Researcher: How does a nanobody grip a site where small alanines and a few larger hydrophobic groups lie among charged glutamates? It has to cover the nonpolar surface without stranding those charges away from water. The target is a Uma2 family endonuclease from a Myxococcales bacterium.

Target sequence: MGEAAKKSKLTYAEYLALEEASEGRHEFIDGEAYAMAGGTSRHAVVGANVIAALAQALRGRRCFPVAGSQRIRVPATGGAFYADATVVCDRYVHADDDPDGLTNPTVIVEVLSPSTQDYDRGEKFEHYRLLPSLQHYLLVTATEQSIQHRQRTGDGWRITYHTDGALHLAALGIDLALDDVYANLDMVDGPAAE

Starting nanobody: QVQLVESGGGLVQAGGSLRLSCAASGRTSSIYIMGWFRQAPGKEREIVGAIGWRGGNTYYADSVRGRVTISRDYAQNTVYLQMNSLKPEDTAVYYCAALVYLSGSSKRVSFNESYWGQGTQVTVSS

The predicted pose of the binder on its target:
């Protein structure tokens, strides 16, 4: 007999149990876990390019980028997330209730897909902006060459849009060149990658 | 859509062992994770452990880690909870739950939508 599912919110401990027992990753919002969809080849290439560009630019610095397996814990909202790239400076600070949940990213990068872009632009940022350490949030479009840069100011966030050249990550003292981020896409789509 | 039937509860002396079973029927292909939960009188329900339906990865709560084992018989759609070195504080009603994929697949799979068994009483005497 198919009974209706019992609806109750997961505790954070139950969410971590799900993460350990499952084959995929999930994000945690207000007691609910949400499965993360796999990305396209373009998404994967752009993500790899972002990591490579950040790692090269940060060589010799006390900041380093990590890829999408790093869980970000947002204590102010109770949420947990995974980003395509996360830059931590100096040393990692983890949440008391999650020994692998990072609380102090300086930069977060999301590579957008059509299915996730509204979430990454809106709801996800509403959590991330409450991380005191966060200085830069990058929304990198995989389907075309476009980066939206959100930079923390004293009383808010400055948004700029970049379709060529480089953007400056002042908190890190580096530039991120769009040519580096969007490199090698002709290998996925052919010589005239769009 | 998914029905779950627990069995194997009962009275056991401290230090003893007990094996619980949970048989799943219906649309078992929609099951993502099977979990064991328990609720002692006057306490909130807590997870005991979980197993991935297809992959077999396991999770165990700290309070039972090292004393319990979850296993799955995929052919019989059954999950087991082997409990050893039982303590009086393990006394509770134990529930099996199936966390399922939402139909129509999107990135928003809720894991607070689940199917539950009726529960089976485990009592550990000192």
């Amino acid at each position: 007999m198919g009974e209706a599912a019992k609806k109750s919110k997961l505790t954070y401990a139950e969410y971590l149990a799900l993460e350990e027992a499952s084959e995929g990753r999930h994000e945690f919002i207000d007691g609910e876990a949400y499965a993360m969809a796999g990305g396209t080849s373009r998404h994967a290439v752009v993500g790899a390019n972002v990591i490579a560009a950040l790692a090269q630019a940060l060589r010799g610095r006390r900041c380093f980028p990590v890829a999408g397996s790093q869980r970000i814990r947002v204590p102010a909202t109770g949420g947990a997330f995974y980003a395509d790239a996360t830059v931590v400076c100096d040393r990692y600070v983890h949440a008391d209730d999650d020994p692998d949940g990072l609380t102090n990213p300086t930069v977060i990068v999301e590579v957008l897909s059509p299915s996730t872009q509204d979430y990454d632009r809106g709801e996800k940022f509403e959590h991330y902006r409450l991380l005191p350490s966060l200085q830069h949030y990058l929304l990198v479009t995989a389907t075309e060459q476009s980066i939206q840069h959100r930079q923390r100011t004293g009383d808010g966030w400055r948004i700029t849009y970049h379709t060529d050249g480089a953007l400056h990550l002042a908190a890190l003292g580096i530039d991120l060149a769009l040519d580096d981020v969007y490199a090698n896409l002709d290998m996925v789509d052919g010589p005239a990658a769009e | 859509q998914v029905q779950l039937v627990e069995s194997g509860g009962g009275l056991v002396q401290a230090g003893g062992s007990l094996r619980l079973s949970c048989a799943a029927s219906g649309r078992t292909s929609s099951i993502y994770i099977m979990g064991w939960f328990r609720q002692a009188p006057g306490k909130e329900r807590e997870i005991v452990g979980a197993i991935g339906w297809r992959g077999g990865n396991t999770y165990y709560a700290d309070s039972v880690r090292g004393r319990v084992t979850i296993s799955r018989d995929y052919a019989q759609n059954t999950v087991y909870l082997q409990m050893n070195s039982l303590k009086p504080e393990d006394t509770a009603v134990y529930y099996c739950a199936a966390l399922v994929y939402l139909s129509g697949s999107s990135k928003r799979v809720s894991f607070n939508e689940s199917y539950w068994g009726q529960g089976t009483q485990v009592t550990v005497s000192s």

Modeller: Every structure and outcome here is a computed prediction, with no laboratory measurement behind it. Numbering is sequential along each chain. The binder's CDR1 and CDR2 meet the target's helix around A17, L18 and A21, while CDR3 lies against the target strand carrying E32, A33 and Y34.

Researcher: What happens with T58W in CDR2 plus R108D and V109Y in CDR3?

Modeller: This mutant is expected to reduce affinity. Binder R108 originally rests against target Y34 and forms a salt bridge with target E123, while the other two residues only graze the target. The mutant has no reliable placement. Aspartate may repel E123, but the two new aromatic rings could also be responsible.

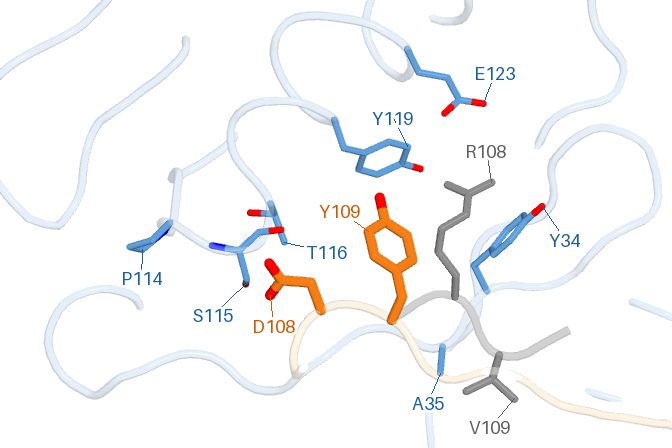
V109Y and R108D overlaid on the earlier pose near target Y34, A35 and E123, with old side chains gray, new ones orange and target residues blue. In every panel, a dashed line is a polar contact in that particular model; only those that persist from model to model count as bonds in the text.

Researcher: And I33E, in CDR1?

Modeller: Reduced affinity is expected. The isoleucine sits against target L18, A21 and S22, and with glutamate the binding arrangement becomes uncertain. Burying a charge on that largely nonpolar patch is probably costly.

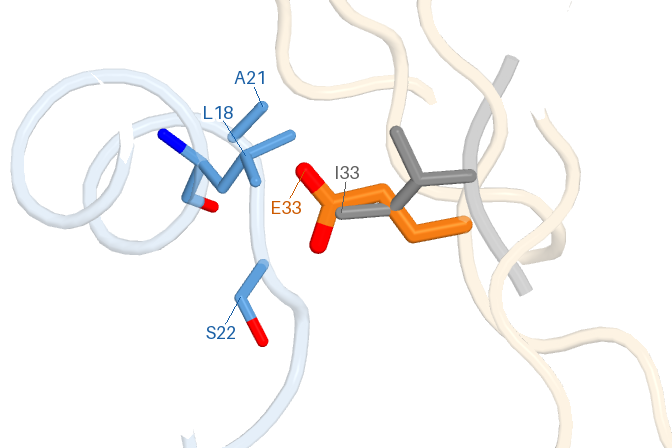
I33E beside target L18, A21 and S22.

Researcher: What about G52Y, in CDR2?

Modeller: It is expected to reduce affinity. The glycine just brushes target A21, and the tyrosine mutant finds no convincing fit. There may be too little room for a ring so near the helix.

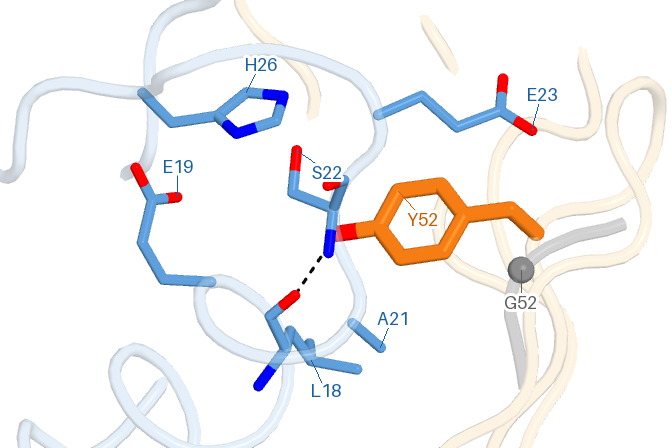
G52Y with target L18, A21, S22 and E23.

Researcher: Suppose A50G in CDR2 comes with F111T and S114D in CDR3.

Modeller: Together they are expected to reduce affinity. Binder F111 covers target L18, H26 and A33, whereas binder A50 and S114 make only glancing contact. The mutant cannot be placed with confidence. Lost hydrophobic packing is plausible, though no substitution is isolated.

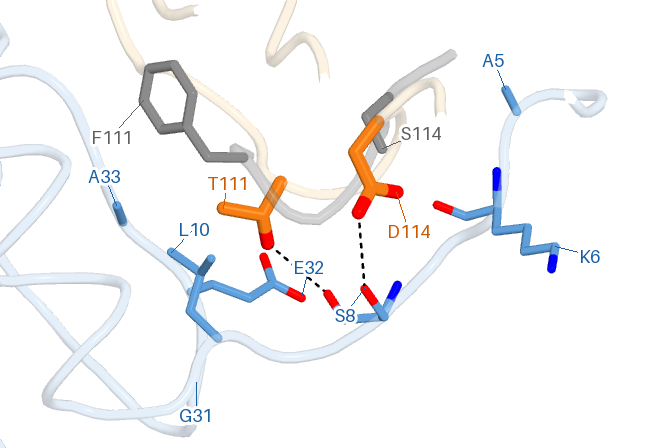
F111T and S114D with target A5, K6, L10 and A33.

Researcher: How does R54S, in CDR2, fare?

Modeller: It is expected to enhance affinity, and this mutant becomes the best design so far. Neither arginine nor serine holds a lasting contact with the target. Binder F111 gains packing against target A35, but the contacts offer no direct explanation.

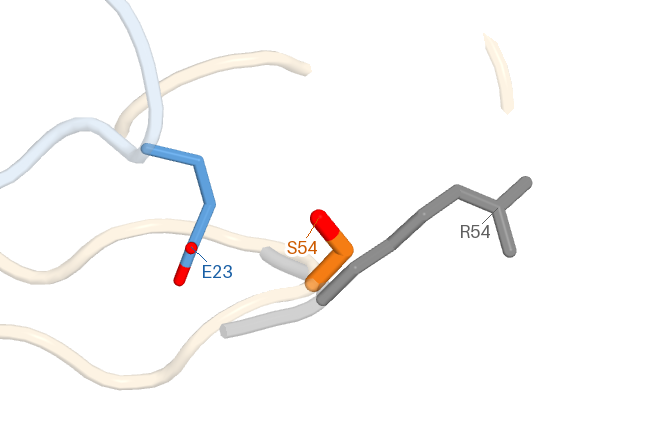
R54S and target E23.

Researcher: With S54 kept, what does Y59L do in CDR2?

Modeller: A large reduction in affinity is expected. The tyrosine lies across A17 and E20 on the target helix, and leucine leaves no dependable pose. A flat ring may span those residues better than a shorter, branched side chain.

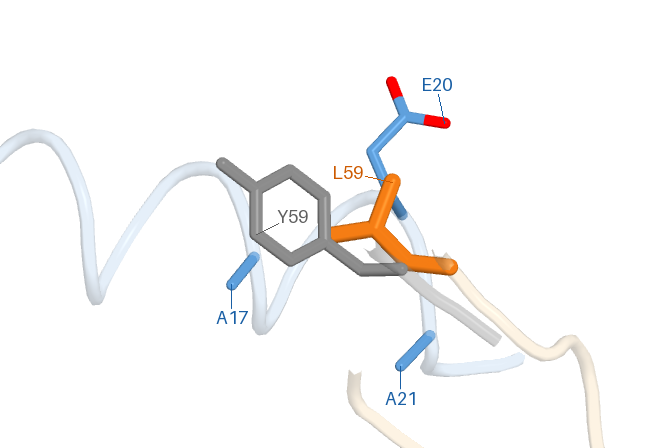
Y59L beside target A17, E20 and A21.

Researcher: What about Y32W, in CDR1?

Modeller: This substitution is expected to enhance affinity and is carried forward. Tryptophan keeps tyrosine's packing against target L18, S22 and H26 and its hydrogen bond to H26. It also reaches target A33 and hydrogen bonds to S22, so the larger ring seems to fill this spot more fully. In the framework, binder R45 gains a salt bridge to target E14, and binder I47 meets target A17.

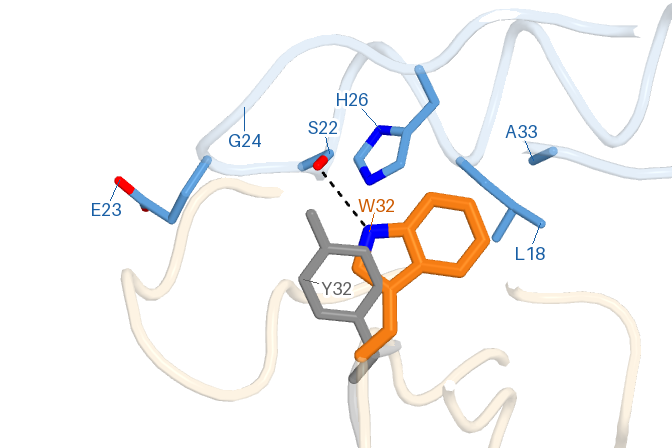
Y32W among target L18, S22, H26 and A33.

Researcher: And G52Y on this new background?

Modeller: Here it is expected to reduce affinity sharply. The glycine's backbone now hydrogen bonds to the backbone of target A21, and with tyrosine no clear binding arrangement emerges. Both results suggest that this close approach cannot accommodate bulk.

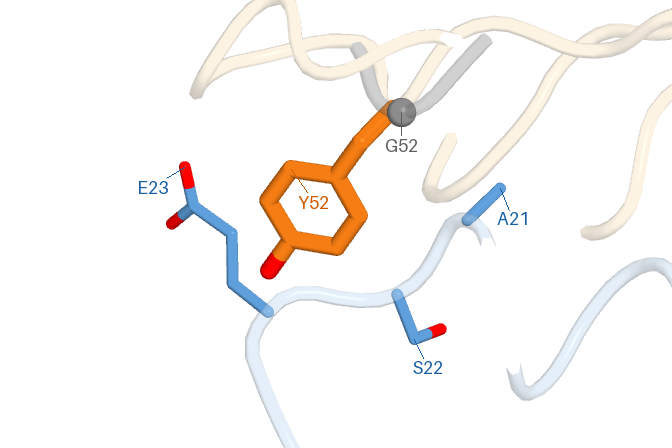
G52Y next to target A21, S22 and E23.

Researcher: What comes of W32D in CDR1 with S110R and E113F in CDR3?

Modeller: The combination is expected to enhance affinity, so all three enter the best design so far. Binder D32 gives up the ring's contacts, retaining only a hydrogen bond to target S22. Binder R110 still touches target Y34 and replaces serine's hydrogen bond to target E32 with packing and a salt bridge. Binder F113 reaches target L10 and E14, where glutamate had no stable contact.

The pose also shifts. Binder I47 moves from target A17 to E14, and binder N112 hydrogen bonds to the backbone of target S8. Binder R45 loses its salt bridge, and binder N57 its hydrogen bond to the backbone of target S22. The CDR3 gains may outweigh the lost ring, but their shares cannot be separated.

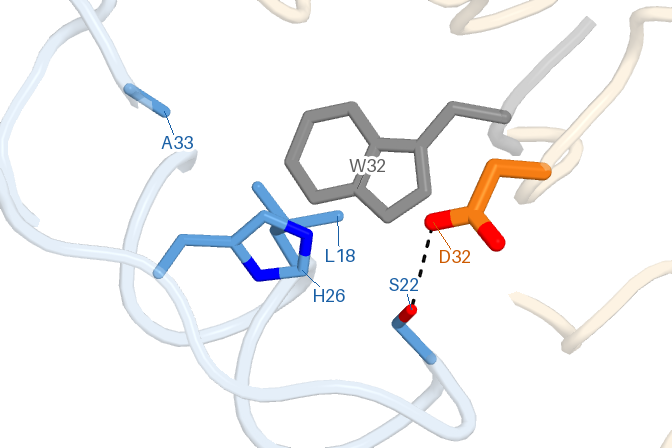
W32D with target L18, S22, H26 and A33.

Researcher: How about A50V, S54Y and Y59F, all in CDR2?

Modeller: Affinity is expected to be greatly reduced. Binder V50 presses against target A17, which alanine only skimmed, while binder Y54 loses serine's faint touch on target E23. Binder F59 keeps target A17 but loses E20, and binder F113 leaves target E14. The missing hydroxyl may matter, but so may the added bulk at position 50.

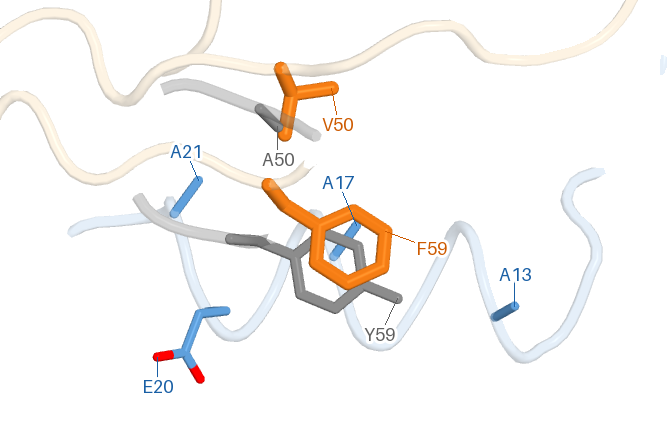
Y59F and A50V near target A13, A17, E20 and A21.

Researcher: What does I33V do in CDR1?

Modeller: It is expected to reduce affinity. Valine preserves contact with target A21 and S22 but no longer reaches L18. Isoleucine's extra carbon apparently supplies useful hydrophobic packing.

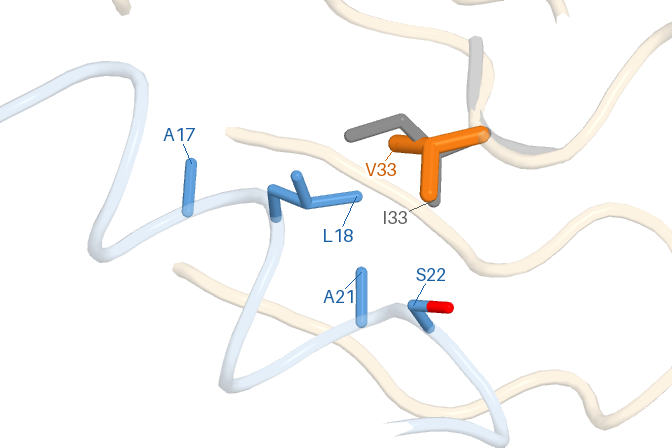
I33V beside target L18, A21 and S22.

Researcher: And Y59L in the shifted pose?

Modeller: Again, a steep reduction in affinity is expected. Tyrosine still spans target A17 and E20, and the leucine mutant has no trustworthy placement. The preference holds on both backgrounds.

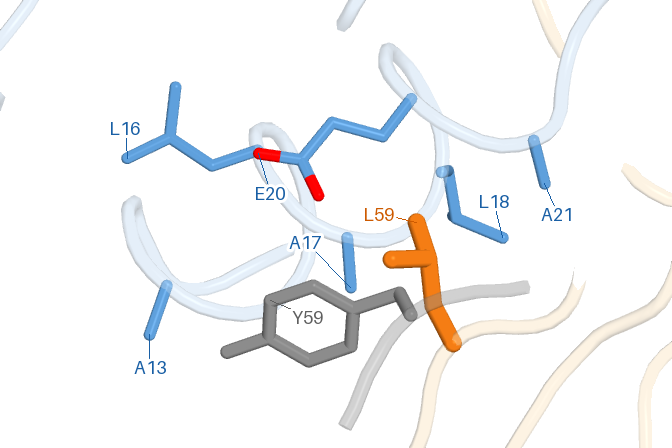
Y59L with target A13, A17, E20 and A21.

Researcher: What if D32G removes that CDR1 side chain altogether?

Modeller: Affinity is expected to be essentially unchanged, and the binder keeps D32. Glycine loses the hydrogen bond to target S22 and makes no lasting replacement, which suggests that this bond contributes little in the current pose.

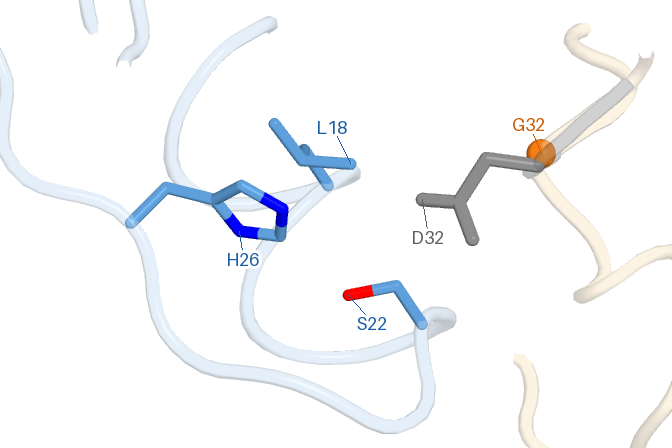
D32G near target L18, S22 and H26.

Researcher: What does A50V do alone?

Modeller: It is expected to reduce affinity substantially. Alanine lightly touches target A17 and A21, and valine only A21. Binder N57 loses target A21, binder F111 trades target A35 for A33, and binder F113 loses target L10 while gaining L18. The branched side chain may nudge the whole interface out of register. This could also account for the earlier CDR2 triple mutant, leaving the effects of S54Y and Y59F unresolved.

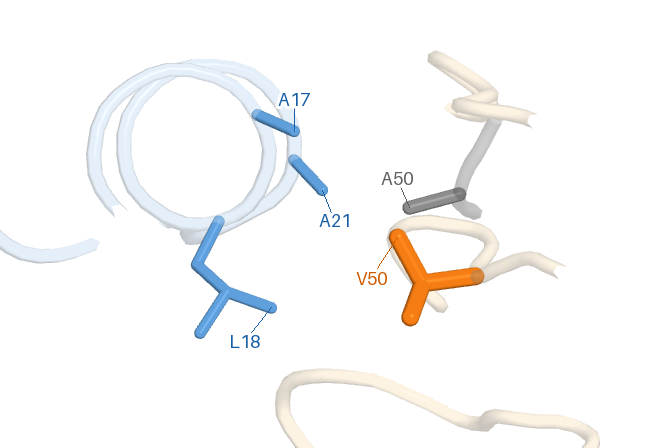
A50V beside target A17, L18 and A21.

Researcher: How does F111V, in CDR3, fare?

Modeller: Enhanced affinity is expected, making this the best design so far. Valine retains packing against target H26 and the backbone hydrogen bond to target A33, and packs against A33 in place of A35. Binder R45 regains its salt bridge to target E14, while binder F113 loses that contact. A compact hydrophobic group may sit more easily against the strand. The earlier threonine is similar in size, but it is polar and came with other substitutions.

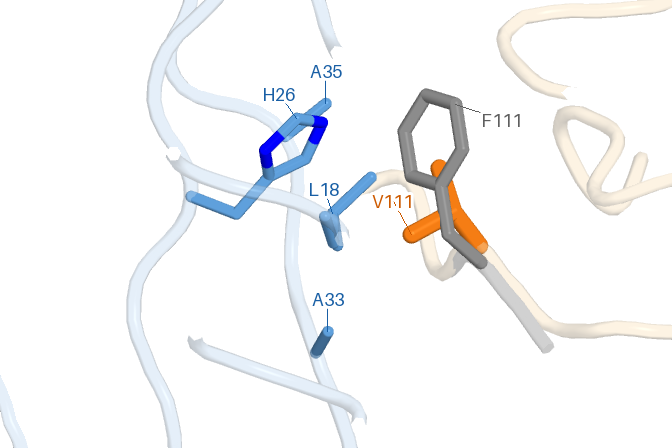
F111V among target L18, H26, A33 and A35.

Researcher: And Y59I, in CDR2?

Modeller: That is expected to reduce affinity, so tyrosine stays. Isoleucine touches the same target residues, A17 and E20, so the contacts alone do not explain the loss. A preference for a broad ring would fit the leucine results too.

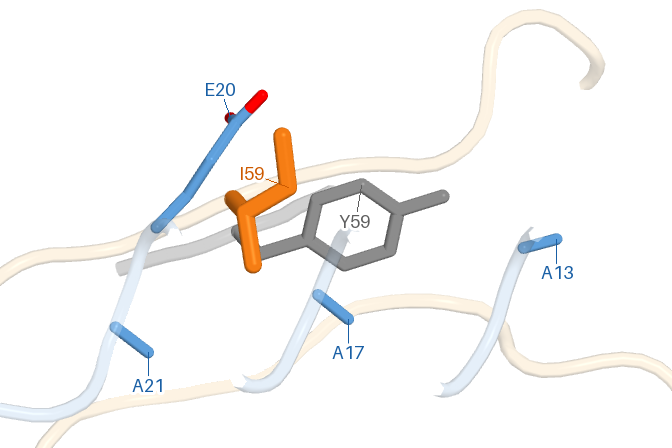
Y59I with target A17, E20 and A21.

Researcher: Which design is best overall?

Modeller: The one carrying Y32D, R54S, S110R, F111V and E113F. Together these are expected to enhance affinity greatly over the start, and the interface is predicted with confidence.

Its sequence: QVQLVESGGGLVQAGGSLRLSCAASGRTSSIDIMGWFRQAPGKEREIVGAIGWSGGNTYYADSVRGRVTISRDYAQNTVYLQMNSLKPEDTAVYYCAALVYLSGSSKRVRVNFSYWGQGTQVTVSS

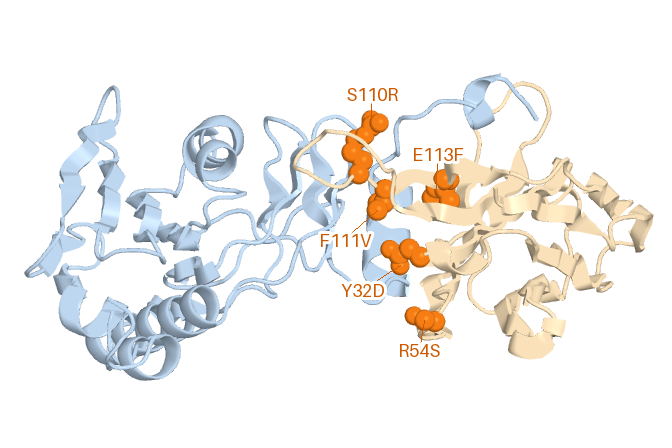
The whole final complex, with the target pale blue, the binder pale orange and side chains that differ from the start as orange spheres.

Researcher: What does this target want from a binder?

Modeller: Against the target helix, the predictions favor a close fit: hydrophobic isoleucine at binder position 33, tyrosine at 59, and small residues at 50 and 52. Serine is preferred to arginine at 54, for unclear reasons. Position 32 depends on context, with tryptophan helping in the earlier pose and aspartate doing no better than glycine in the later one.

Along the target strand, they favor backbone pairing by binder V109 and a compact V111. Around it, the binder's R45, R108 and R110 meet the target's E14, E123 and E32 respectively, and binder F113 covers target L10, although none of those four is examined alone. The predictions argue against a negative charge or a shorter side chain at binder position 33, added bulk at 50 or 52, and a branched aliphatic residue in place of the ring at 59.